An antibody on a helical face of a bacterial DUF5615 domain-containing protein

The surface covered here is a mostly helical face of a DUF5615 domain-containing protein from Bacteria. Two helical stretches supply most of it, offering oily side chains alongside both acidic and basic ones, and a short loop lies at the edge. The binder is an antibody Fv, a heavy and a light variable domain, and its loops lie across this face. Every structure and every binding outcome below is computed from predicted models; none has been measured, and whether any of these designs really binds is unknown.

Target sequence: MRFLLDEDVHVKLIDWLKEAGHDAIRVPSGFKNGQVIGLARTESRVLITRDKDFSNRFMYPPEKSAGVVVLSIHPPQLDKLISALTLLLEKLPSEKDFSGKLIILQEQGYRLLS
Starting antibody, heavy and light chains: VH: QVQLVQSGAEVKKPGSSVKVSCKASGGAIIKHKISWVRQAPGQGLEWMGWIRLYFGLTNYAQKFQGRVIITADESSNTAYMELNSLKSEDTAVYYCAKSFLEKDKKRKTPILYALDIWGQGTMVTVSS VL: DIVLTQTPLSLPVSLGDQASISCRSSQSLLASNGNNYLHWYLQKPGQSPKLLIYKASDRFSGVPDRFSGSGSGTDFTLKISRVEAEDLGVYFCSQSVFWTSETFGAGTKLELK

Folding the sequences together gives this model.
């Protein structure tokens, strides 16, 4: 799958996604939320972020995107992030499972919104 | 070229524990997934678990969950497998092995494949 | 858990014979990246296993071209075009789906008649 990682995501998560065979890039430094979601839409990438502002459906409509995953794992430990993402990708294995979706990812599971 | 050298053979009593070491040379252990595989006499290969130190991840086979502890120490470039509450059925040769890394030229990403380098094995005998 | 079923469990041959070993998986090993995470190992008596074939069909460095792998998804085959004495031993198929468990088949013993 193709991912875009927001600046607030653990720095080693991109390495894990790449080792898993995914096409992952990070948001350029200093991008504002409008630029972040704009890049995700233009590149057709699933956005991964810790910023819960992206769960605002009026500001960032999920139907226009390849998918948005908002991380809700506190504290954001790498092993917990990887374990949660691994389970998510096992249950939602294709790009069409993410397209137009807003997903809240928690340590114990996920919530599919929209 | 990475090489894996394991600790020597051990004789243990039922109910005790064993800790087998796997020292890497020719490359840093933090860069690799290290798997532990055992083989009872006359039997096939049995995966026990792996460690990926860079990510702080371990994964264990369900059969060994709660009895096996896999660790690694970057400073000594050594992985360890500890098996607790030993039974006679745990008599086996214990192997460590590393995953093969091949970069996908199109994506410039490392992809982990099969176990290309194996340690020499460590015989653990559990008898009364 | 993914189960790998090898057939036959024992394969008696004469030197120079063609040999064929099957591995069937309970789940597809074809990942979304187009790779099959199915591998073949040879274990000679008293030795550690050695990698022969990875990604179903790719020969590992130094492996003779008389070894070939084929298949995709759930059904895989290892072929030896002309068996030599050094090829005798136990052949294992294995799966290594990324970041999950690793599994081995029960093995196929290639032995002289």
């Amino acid at each position: 799958m193709r991912f875009l990682l927001d600046e607030d995501v653990h720095v080693k998560l991109i390495d894990w996604l790449k080792e898993a065979g995914h096409d992952a890039i990070r948001v350029p430094s200093g991008f504002k939320n409008g630029q972040v979601i704009g890049l995700a839409r233009t590149e057709s990438r699933v956005l991964i972020t810790r910023d819960k502002d992206f769960s605002n459906r009026f500001m960032y409509p999920p139907e226009k995107s390849a998918g948005v995953v908002v991380l809700s794992i506190h504290p954001p430990q790498l092993d917990k992030l990887i374990s949660a993402l691994t389970l998510l990708l096992e249950k939602l294995p294709s790009e069409k499972d993410f397209s137009g979706k807003l997903i809240i990812l928690q340590e114990q599971g996920y919530r599919l919104l929209s | 070229q990475v090489q894996l050298v394991q600790s020597g053979a051990e004789v243990k009593k039922p109910g005790s524990s064993v800790k087998v070491s796997c020292k890497a040379s020719g490359g840093a252990i933090i860069k690799h997934k290290i798997s532990w595989v055992r083989q009872a006499p006359g039997q096939g290969l049995e995966w026990m678990g792996w460690i990926r130190l860079y990510f702080g991840l371990t994964n264990y086979a369900q059969k060994f969950q709660g009895r096996v502890i896999i660790t690694a120490d970057e400073s000594s470039n050594t992985a360890y497998m500890e098996l607790n509450s030993l039974k006679s059925e745990d008599t086996a040769v214990y192997y460590c092995a590393k995953s093969f890394l091949e970069k996908d030229k199109k994506r410039k990403t490392p992809i982990l494949y099969a176990l290309d380098i194996w340690g020499q094995g460590t015989m653990v005998t559990v008898s009364s | 858990d993914i189960v790998l079923t090898q057939t036959p469990l024992s394969l008696p041959v004469s030197l120079g014979d063609q040999a064929s070993i099957s591995c069937r998986s309970s789940q597809s090993l074809l990942a979304s990246n187009g790779n099959n995470y199915l591998h073949w190992y040879l274990q000679k008596p008293g030795q550690s296993p050695k990698l022969l074939i990875y990604k179903a069909s790719d020969r590992f460095s130094g492996v003779p071209d008389r070894f070939s792998g084929s298949g995709s998804g759930t059904d895989f085959t290892l072929k030896i075009s002309r068996v030599e004495a050094e090829d005798l031993g136990v052949y294992f198929c294995s799966q290594s789906v990324f970041w999950t468990s690793e599994t081995f088949g029960a093995g196929t013993k290639l032995e002289l008649k």

Residues are numbered sequentially along each chain. In the starting model, the second heavy-chain loop, CDR-H2, does much of the work. Heavy Arg52 forms a salt bridge with target Glu19, Tyr54 sits over Lys12 and Asp15, Phe55 lies among Asp15, Trp16, Glu19, Leu78 and Ile82, and Leu57 rests on Asp79 and Ile82. Heavy Thr109 in CDR-H3 touches Lys18, and light Trp99 in CDR-L3 covers Trp16 and Ala20. Each design below changes the running best, which at first is this starting antibody.

Is it true that heavy Arg107Thr with heavy Leu112Met, both in CDR-H3, would leave binding to the target unaffected?

Result: Yes, binding is predicted to be essentially unaffected, and the running best stays as it was. Arg107 has only slight contact with target Gly21 and Asp23; Thr107 rests against Asp23. Leu112 grazes Glu19, while Met112 makes a backbone-to-backbone hydrogen bond with it. Light Thr100 also gains contact with Glu90. These gains bring no predicted advantage, and the contacts do not say why.

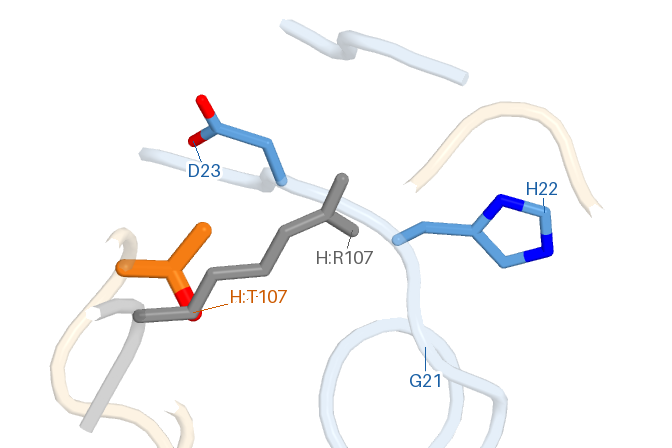
Close-up of heavy Arg107Thr, with the old side chain in gray, the new one in orange and target residues Gly21, His22 and Asp23 in blue. Only one of the repeated predictions is pictured each time, with dashes for its possible hydrogen bonds; the text follows the consensus of the predictions, so the two can differ.

Predict the outcome of heavy Tyr54Trp, in CDR-H2, on complex formation with the target.

Result: Complex formation is predicted to be disfavoured, and the change is not kept. Tyr54 packs against target Lys12 and Asp15, hydrogen-bonds to Asp15, and makes a further hydrogen bond to Lys12 through its own backbone. With Trp54 the model no longer places the antibody reliably, so no new contacts can be read. Tryptophan is aromatic too, but it is bulkier and lacks tyrosine's hydroxyl, which may be why it suits this spot less well.

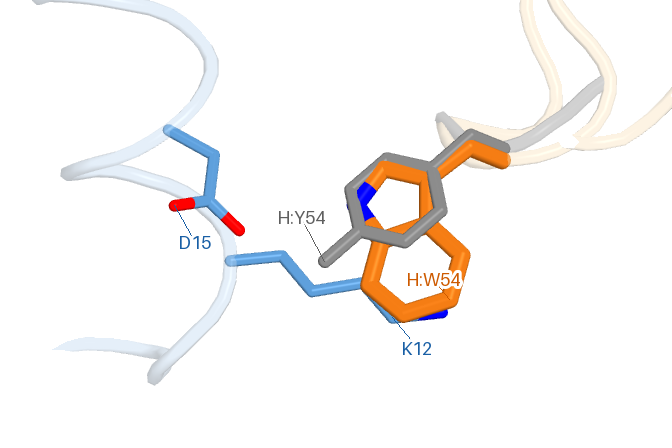
Close-up of heavy Tyr54Trp with target residues Lys12 and Asp15.

Should heavy Phe55His, one position further along CDR-H2, go into the affinity-maturation round?

Result: No; it is predicted to undermine binding by a large margin, and the running best is unchanged. Phe55 is the most widely engaged side chain of the loop, packing on target Asp15, Trp16, Glu19, Leu78 and Ile82. The model with His55 gives no dependable placement on the target. Histidine keeps an aromatic ring but is more polar, so it probably makes a poorer partner for Trp16, Leu78 and Ile82.

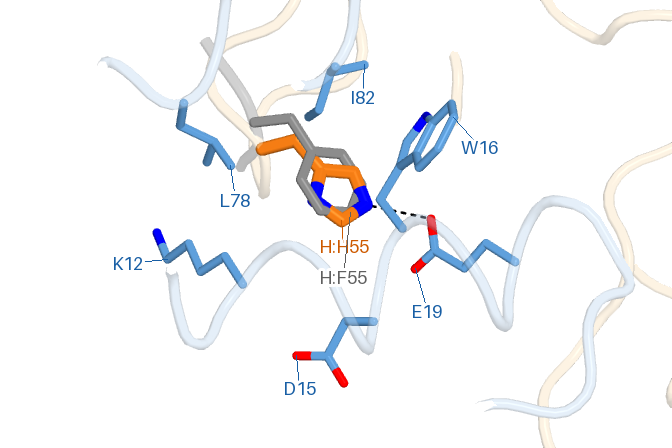
Close-up of heavy Phe55His with target residues Lys12, Asp15, Trp16, Glu19, Leu78 and Ile82.

Claim: the heavy Tyr54Gln variant and the running best bind the target about equally. True or false?

Result: False; the variant is predicted to bind far worse, and it is set aside. The tyrosine's packing on target Lys12 and Asp15, and its hydrogen bonds to both, are the contacts at stake, and the Gln54 model is too uncertain to show what replaces them. Glutamine can still hydrogen-bond, but it has no aromatic ring to lay over these residues. That loss is a likely contributor.

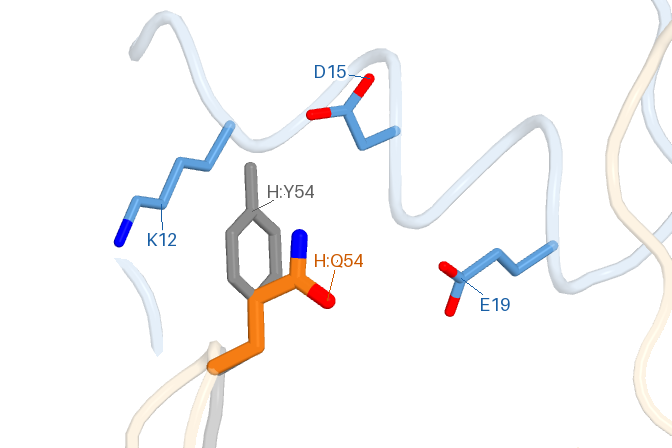
Close-up of heavy Tyr54Gln with target residues Lys12, Asp15 and Glu19.

Is it true that heavy Tyr54Phe with heavy Phe55Ile, neighbours in CDR-H2, would leave binding to the target unaffected?

Result: No, binding is predicted to drop sharply, and neither change is carried forward. Before, Tyr54 holds target Lys12 and Asp15 while Phe55 fills the space among Asp15, Trp16, Glu19, Leu78 and Ile82. Afterwards neither new residue has a trustworthy position. Phe54 lacks the hydroxyl and Ile55 lacks the aromatic ring, so either loss could matter; made together, they cannot be told apart.

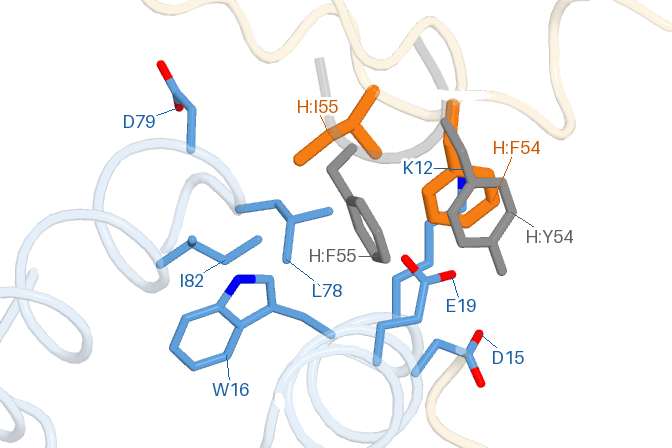
Close-up of heavy Tyr54Phe and Phe55Ile, the variant laid onto the earlier design's pose, with target residues Lys12, Asp15, Trp16, Glu19, Leu78, Asp79 and Ile82.

Predict the outcome of heavy Phe55Asp, in CDR-H2, together with light Phe98Asn, in CDR-L3, on complex formation with the target.

Result: Complex formation is predicted to be strongly disfavoured, and the running best stands. Heavy Phe55 packs on target Asp15, Trp16, Glu19, Leu78 and Ile82, whereas light Phe98 has no lasting contact with the target. The variant's docking is unresolved at both positions. A negative charge at heavy 55 would sit near Asp15 and Glu19, an unfavourable setting for it, though the pair of changes does not isolate that effect.

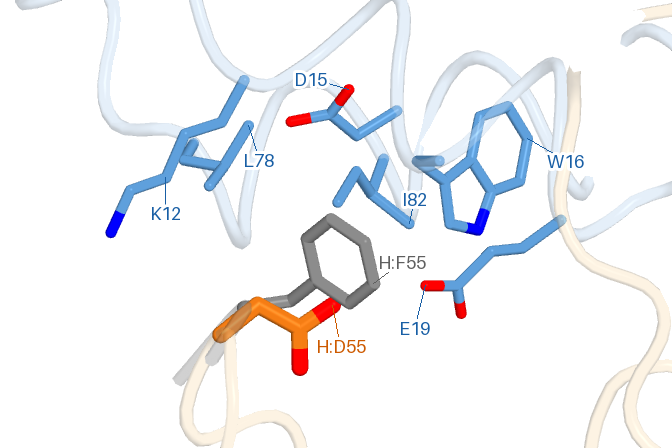
Close-up of heavy Phe55Asp, the variant laid onto the earlier design's pose, with target residues Lys12, Asp15, Trp16, Glu19, Leu78 and Ile82.

Should heavy Leu112Arg, in CDR-H3, go into the affinity-maturation round?

Result: Optional; binding is predicted to be about the same, and the running best is kept without it. Leu112 only brushes target Glu19. Arg112 forms a salt bridge with Glu19 and a backbone-to-backbone hydrogen bond as well. Opposite charges make that pairing sensible, but heavy Arg52 already forms a salt bridge with the same glutamate, so a second arginine may add little.

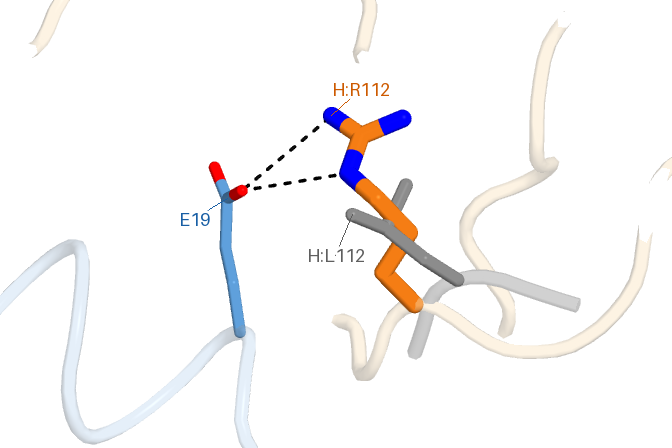
Close-up of heavy Leu112Arg with target residue Glu19.

Claim: the variant carrying heavy Arg52Trp, Gly56Val and Leu57Ile in CDR-H2, plus heavy Leu112Gln in CDR-H3, and the running best bind the target about equally. True or false?

Result: False; the variant is predicted to bind far worse, and all four changes are dropped. Arg52 has its salt bridge with target Glu19, Leu57 packs on Asp79 and Ile82, Gly56 lies close to Asp79, and Leu112 lightly meets Glu19. None of the replacements can be located with confidence. Tryptophan cannot supply arginine's positive charge, which may hurt, but four simultaneous changes leave the blame unassigned.

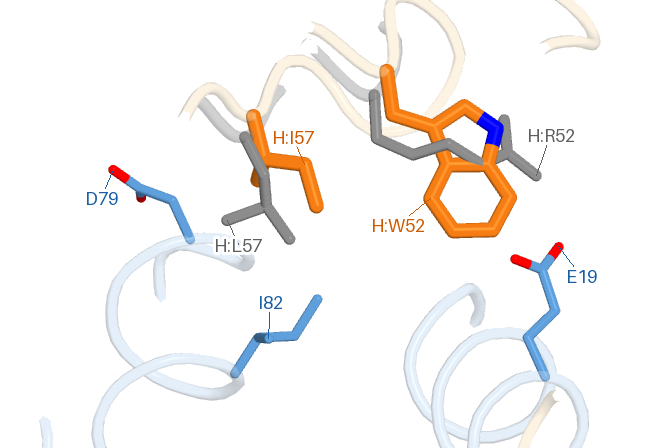
Close-up of heavy Arg52Trp and Leu57Ile, the variant laid onto the earlier design's pose, with target residues Glu19, Asp79 and Ile82.

Is it true that heavy Tyr54Arg, in CDR-H2, would leave binding to the target unaffected?

Result: No, binding is predicted to drop by a large margin, and tyrosine remains in the running best. Tyr54 packs on target Lys12 and Asp15 and hydrogen-bonds to each. An arginine might be expected to pair with Asp15, yet the model offers no reliable pose in which to see this. It would also bring positive charge near Lys12 and give up the aromatic ring, a plausible reason for the loss.

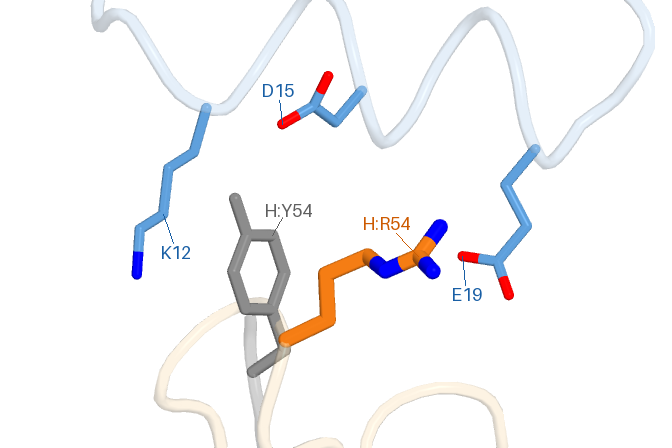
Close-up of heavy Tyr54Arg with target residues Lys12, Asp15 and Glu19.

Predict the outcome of heavy Arg52Tyr and Phe55Met in CDR-H2, heavy Thr109Pro in CDR-H3 and light Trp99Asp in CDR-L3, made together, on complex formation with the target.

Result: Complex formation is predicted to be strongly disfavoured, and the running best does not change. The set touches four contacting positions: Arg52 with its salt bridge to target Glu19, Phe55 in its broad packing site, Thr109 on Lys18, and light Trp99 on Trp16 and Ala20. The new arrangement is not settled at any of them. Losing charge at one position and aromatic surface at two others may contribute, but no single change can be singled out.

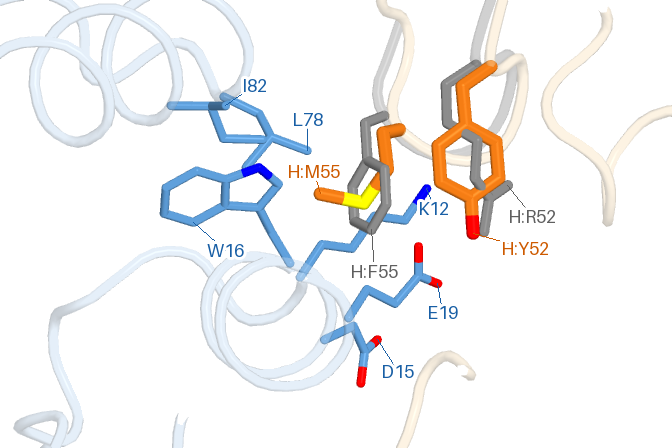
Close-up of heavy Arg52Tyr and Phe55Met, the variant laid onto the earlier design's pose, with target residues Lys12, Asp15, Trp16, Glu19, Leu78 and Ile82.

Should heavy Tyr54Met, in CDR-H2, with heavy Ile111Phe, in CDR-H3, go into the affinity-maturation round?

Result: No; together they are predicted to undermine binding severely, and neither is adopted. Tyr54 provides packing and hydrogen bonds at target Lys12 and Asp15, while Ile111 makes only marginal contact with Glu19. Neither Met54 nor Phe111 has a readable position. Methionine offers neither an aromatic ring nor a hydroxyl, which may explain part of the fall, though Phe111 could share in it.

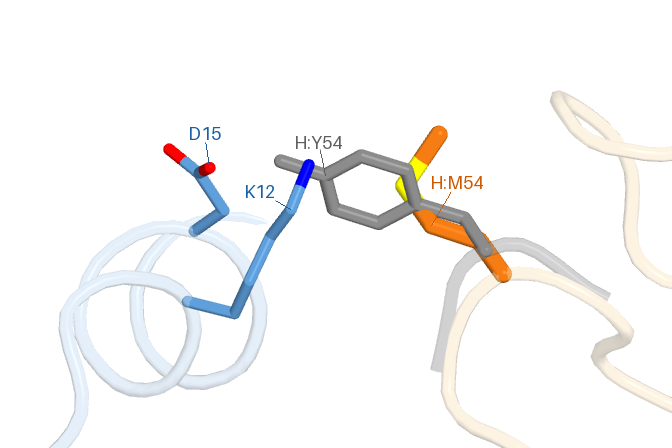
Close-up of heavy Tyr54Met with target residues Lys12 and Asp15.

Claim: the heavy Phe55Trp variant and the running best bind the target about equally. True or false?

Result: False; the variant is predicted to bind far worse, and phenylalanine stays. Phe55 packs among target Asp15, Trp16, Glu19, Leu78 and Ile82, and the Trp55 model loses any confident docking there. Tryptophan is aromatic and largely nonpolar, so the likeliest difficulty is its size: the space that holds phenylalanine may not admit a larger ring system.

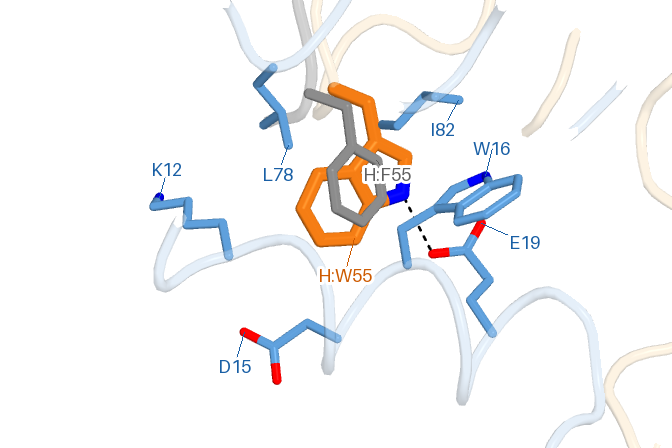
Close-up of heavy Phe55Trp with target residues Lys12, Asp15, Trp16, Glu19, Leu78 and Ile82.

Is it true that heavy Asp104Asn and Pro110Ser in CDR-H3, with light Val97Arg and Phe98His in CDR-L3, would leave binding to the target unaffected?

Result: No, binding is predicted to rise, and all four changes enter the running best. Pro110 lies beside target Lys18 and Glu19 with little contact; Ser110 gains a backbone-to-backbone hydrogen bond with Glu19. Proline's backbone has less capacity for hydrogen bonding than serine's, so that gain is plausible. Heavy 104 and light 97 and 98 have no steady contact with the target before or after, and their shares of the improvement are unknown.

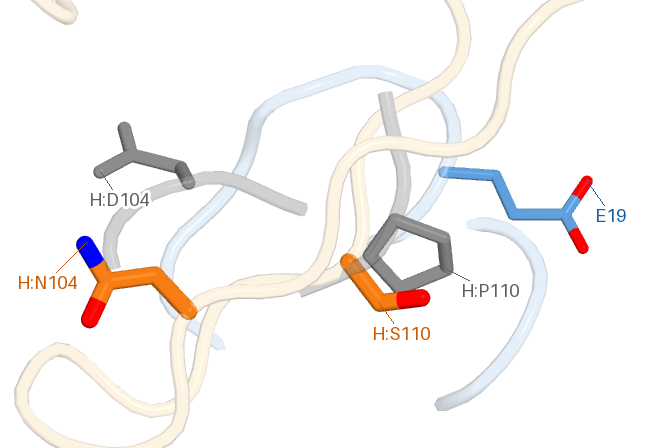
Close-up of heavy Pro110Ser and Asp104Asn with target residue Glu19.

Predict the outcome of heavy Ala114Gly, in CDR-H3, with light Ser101Thr, in CDR-L3, on complex formation with the target.

Result: Complex formation is predicted to be favoured, and both changes join the running best. Neither position holds a steady contact with the target, in the old version or the new. The improvement therefore cannot be read from the interface. An indirect effect on the loops is possible, but nothing here demonstrates one or separates the two changes.

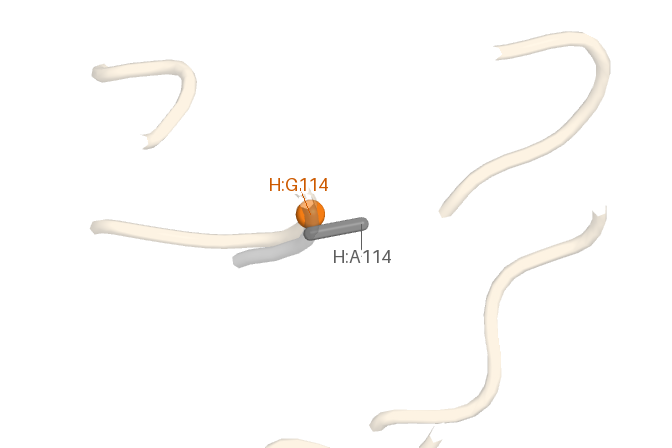
Close-up of heavy Ala114Gly, with no target residue close enough to be drawn.

Should light Glu102Leu, in CDR-L3, go into the affinity-maturation round?

Result: Yes; it is predicted to boost binding, and it becomes part of the running best. As a lone change it can take the credit, yet neither Glu102 nor Leu102 has a steady contact with the target. Removing a negative charge might ease long-range repulsion from the acidic residues on the target's face, but the contacts themselves do not explain the gain.

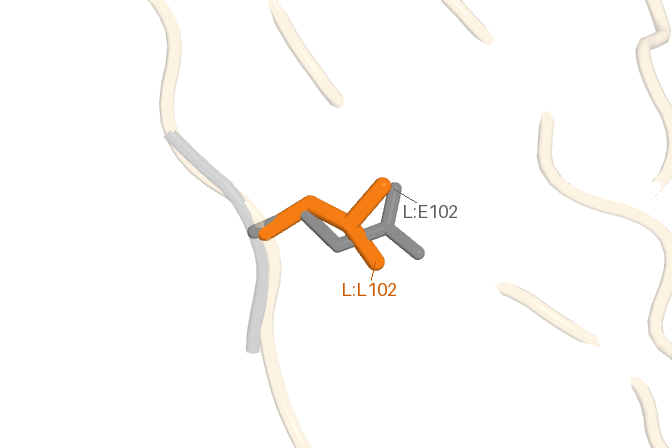
Close-up of light Glu102Leu, with no target residue close enough to be drawn.

Claim: the variant with heavy Leu101Asn, in CDR-H3, and light Tyr37Arg, in CDR-L1, and the running best bind the target about equally. True or false?

Result: False; the variant is predicted to bind worse, and the running best is retained. Leu101 has a faint contact with target Glu19 that Asn101 lacks, while residue 37 stays at the fringe of Ala20 and Gly21 either way. Elsewhere, heavy Phe55 no longer packs on Glu19, and light Asn33 loses its side-chain hydrogen bond to the backbone of Gly21. These losses fit the weaker prediction, but which change causes them is unclear.

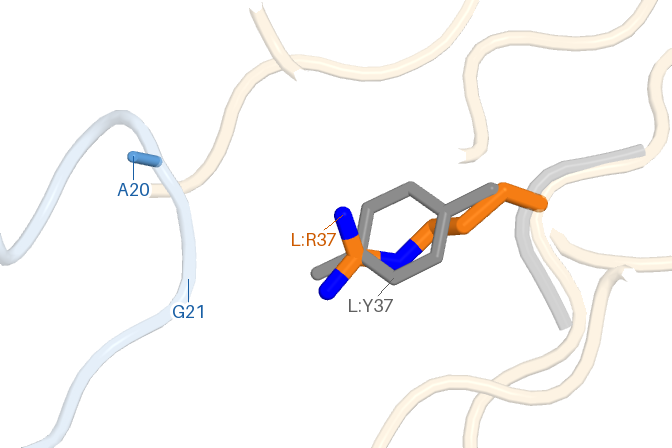
Close-up of light Tyr37Arg with target residues Ala20 and Gly21.

Is it true that heavy Lys108Tyr with heavy Ser110Asp, both in CDR-H3, would leave binding to the target unaffected?

Result: No, binding is predicted to drop, and neither change is kept. Lys108 scarcely meets target Lys18, whereas Tyr108 packs on Asp23 and Ile25. Asp110 keeps Ser110's backbone-to-backbone hydrogen bond with Glu19, and heavy Tyr54 gains a backbone hydrogen bond to Lys12. So contacts increase while predicted binding falls. A negative charge at 110 close to Glu19 may be unfavourable, though the paired change leaves this unproven.

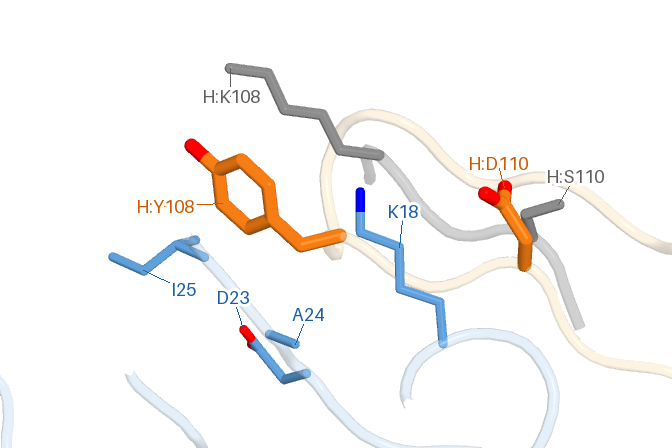
Close-up of heavy Lys108Tyr and Ser110Asp with target residues Lys18, Asp23, Ala24 and Ile25.

The overall best is the running best as it stood after light Glu102Leu. It carries heavy Asp104Asn, Pro110Ser and Ala114Gly, and light Val97Arg, Phe98His, Ser101Thr and Glu102Leu. It is predicted to bind far better than the starting antibody, and its modelled interface is held with moderate confidence.

Final antibody, heavy and light chains: VH: QVQLVQSGAEVKKPGSSVKVSCKASGGAIIKHKISWVRQAPGQGLEWMGWIRLYFGLTNYAQKFQGRVIITADESSNTAYMELNSLKSEDTAVYYCAKSFLEKNKKRKTSILYGLDIWGQGTMVTVSS VL: DIVLTQTPLSLPVSLGDQASISCRSSQSLLASNGNNYLHWYLQKPGQSPKLLIYKASDRFSGVPDRFSGSGSGTDFTLKISRVEAEDLGVYFCSQSRHWTTLTFGAGTKLELK

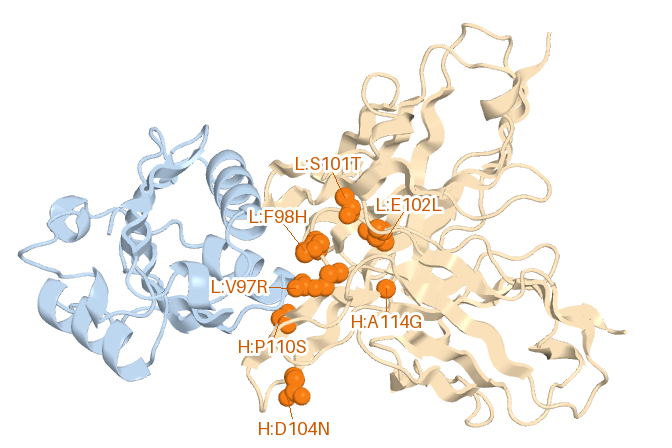
The whole final complex, with the target in pale blue, the binder in pale orange and the side chains that differ from the start as orange spheres.

What this target wants, as far as the predictions favor anything, begins with two neighbouring aromatics in CDR-H2. At heavy 55 they favor phenylalanine, set among target Asp15, Trp16, Glu19, Leu78 and Ile82. Histidine and tryptophan each fail there alone, so both nonpolar character and size seem to matter; isoleucine, aspartate and methionine appear only in losing combinations. At heavy 54 they favor tyrosine, with a ring over Lys12 and Asp15 and a hydrogen bond to Asp15. Tryptophan, glutamine and arginine each do worse alone, while phenylalanine and methionine fail in company.

Around these, a positive charge at heavy 52 suits Glu19, a nonpolar side chain at heavy 57 suits Asp79 and Ile82, and an aromatic at light 99 suits Trp16, Glu19 and Ala20. These three are advised with less certainty, because each was changed only alongside others. Light Asn33, never changed itself, is worth preserving for its hydrogen bond to the backbone of Gly21.

In CDR-H3, a small residue such as serine at heavy 110 fits a backbone hydrogen bond with Glu19, and aspartate there is best treated with caution. Heavy 112 appears tolerant: arginine alone, or methionine beside another change, leaves the prediction about level. Extra contacts alone are therefore no guarantee of a gain. Finally, positions away from the target deserve attention, since leucine in place of glutamate at light 102 is favored without any direct contact to account for it.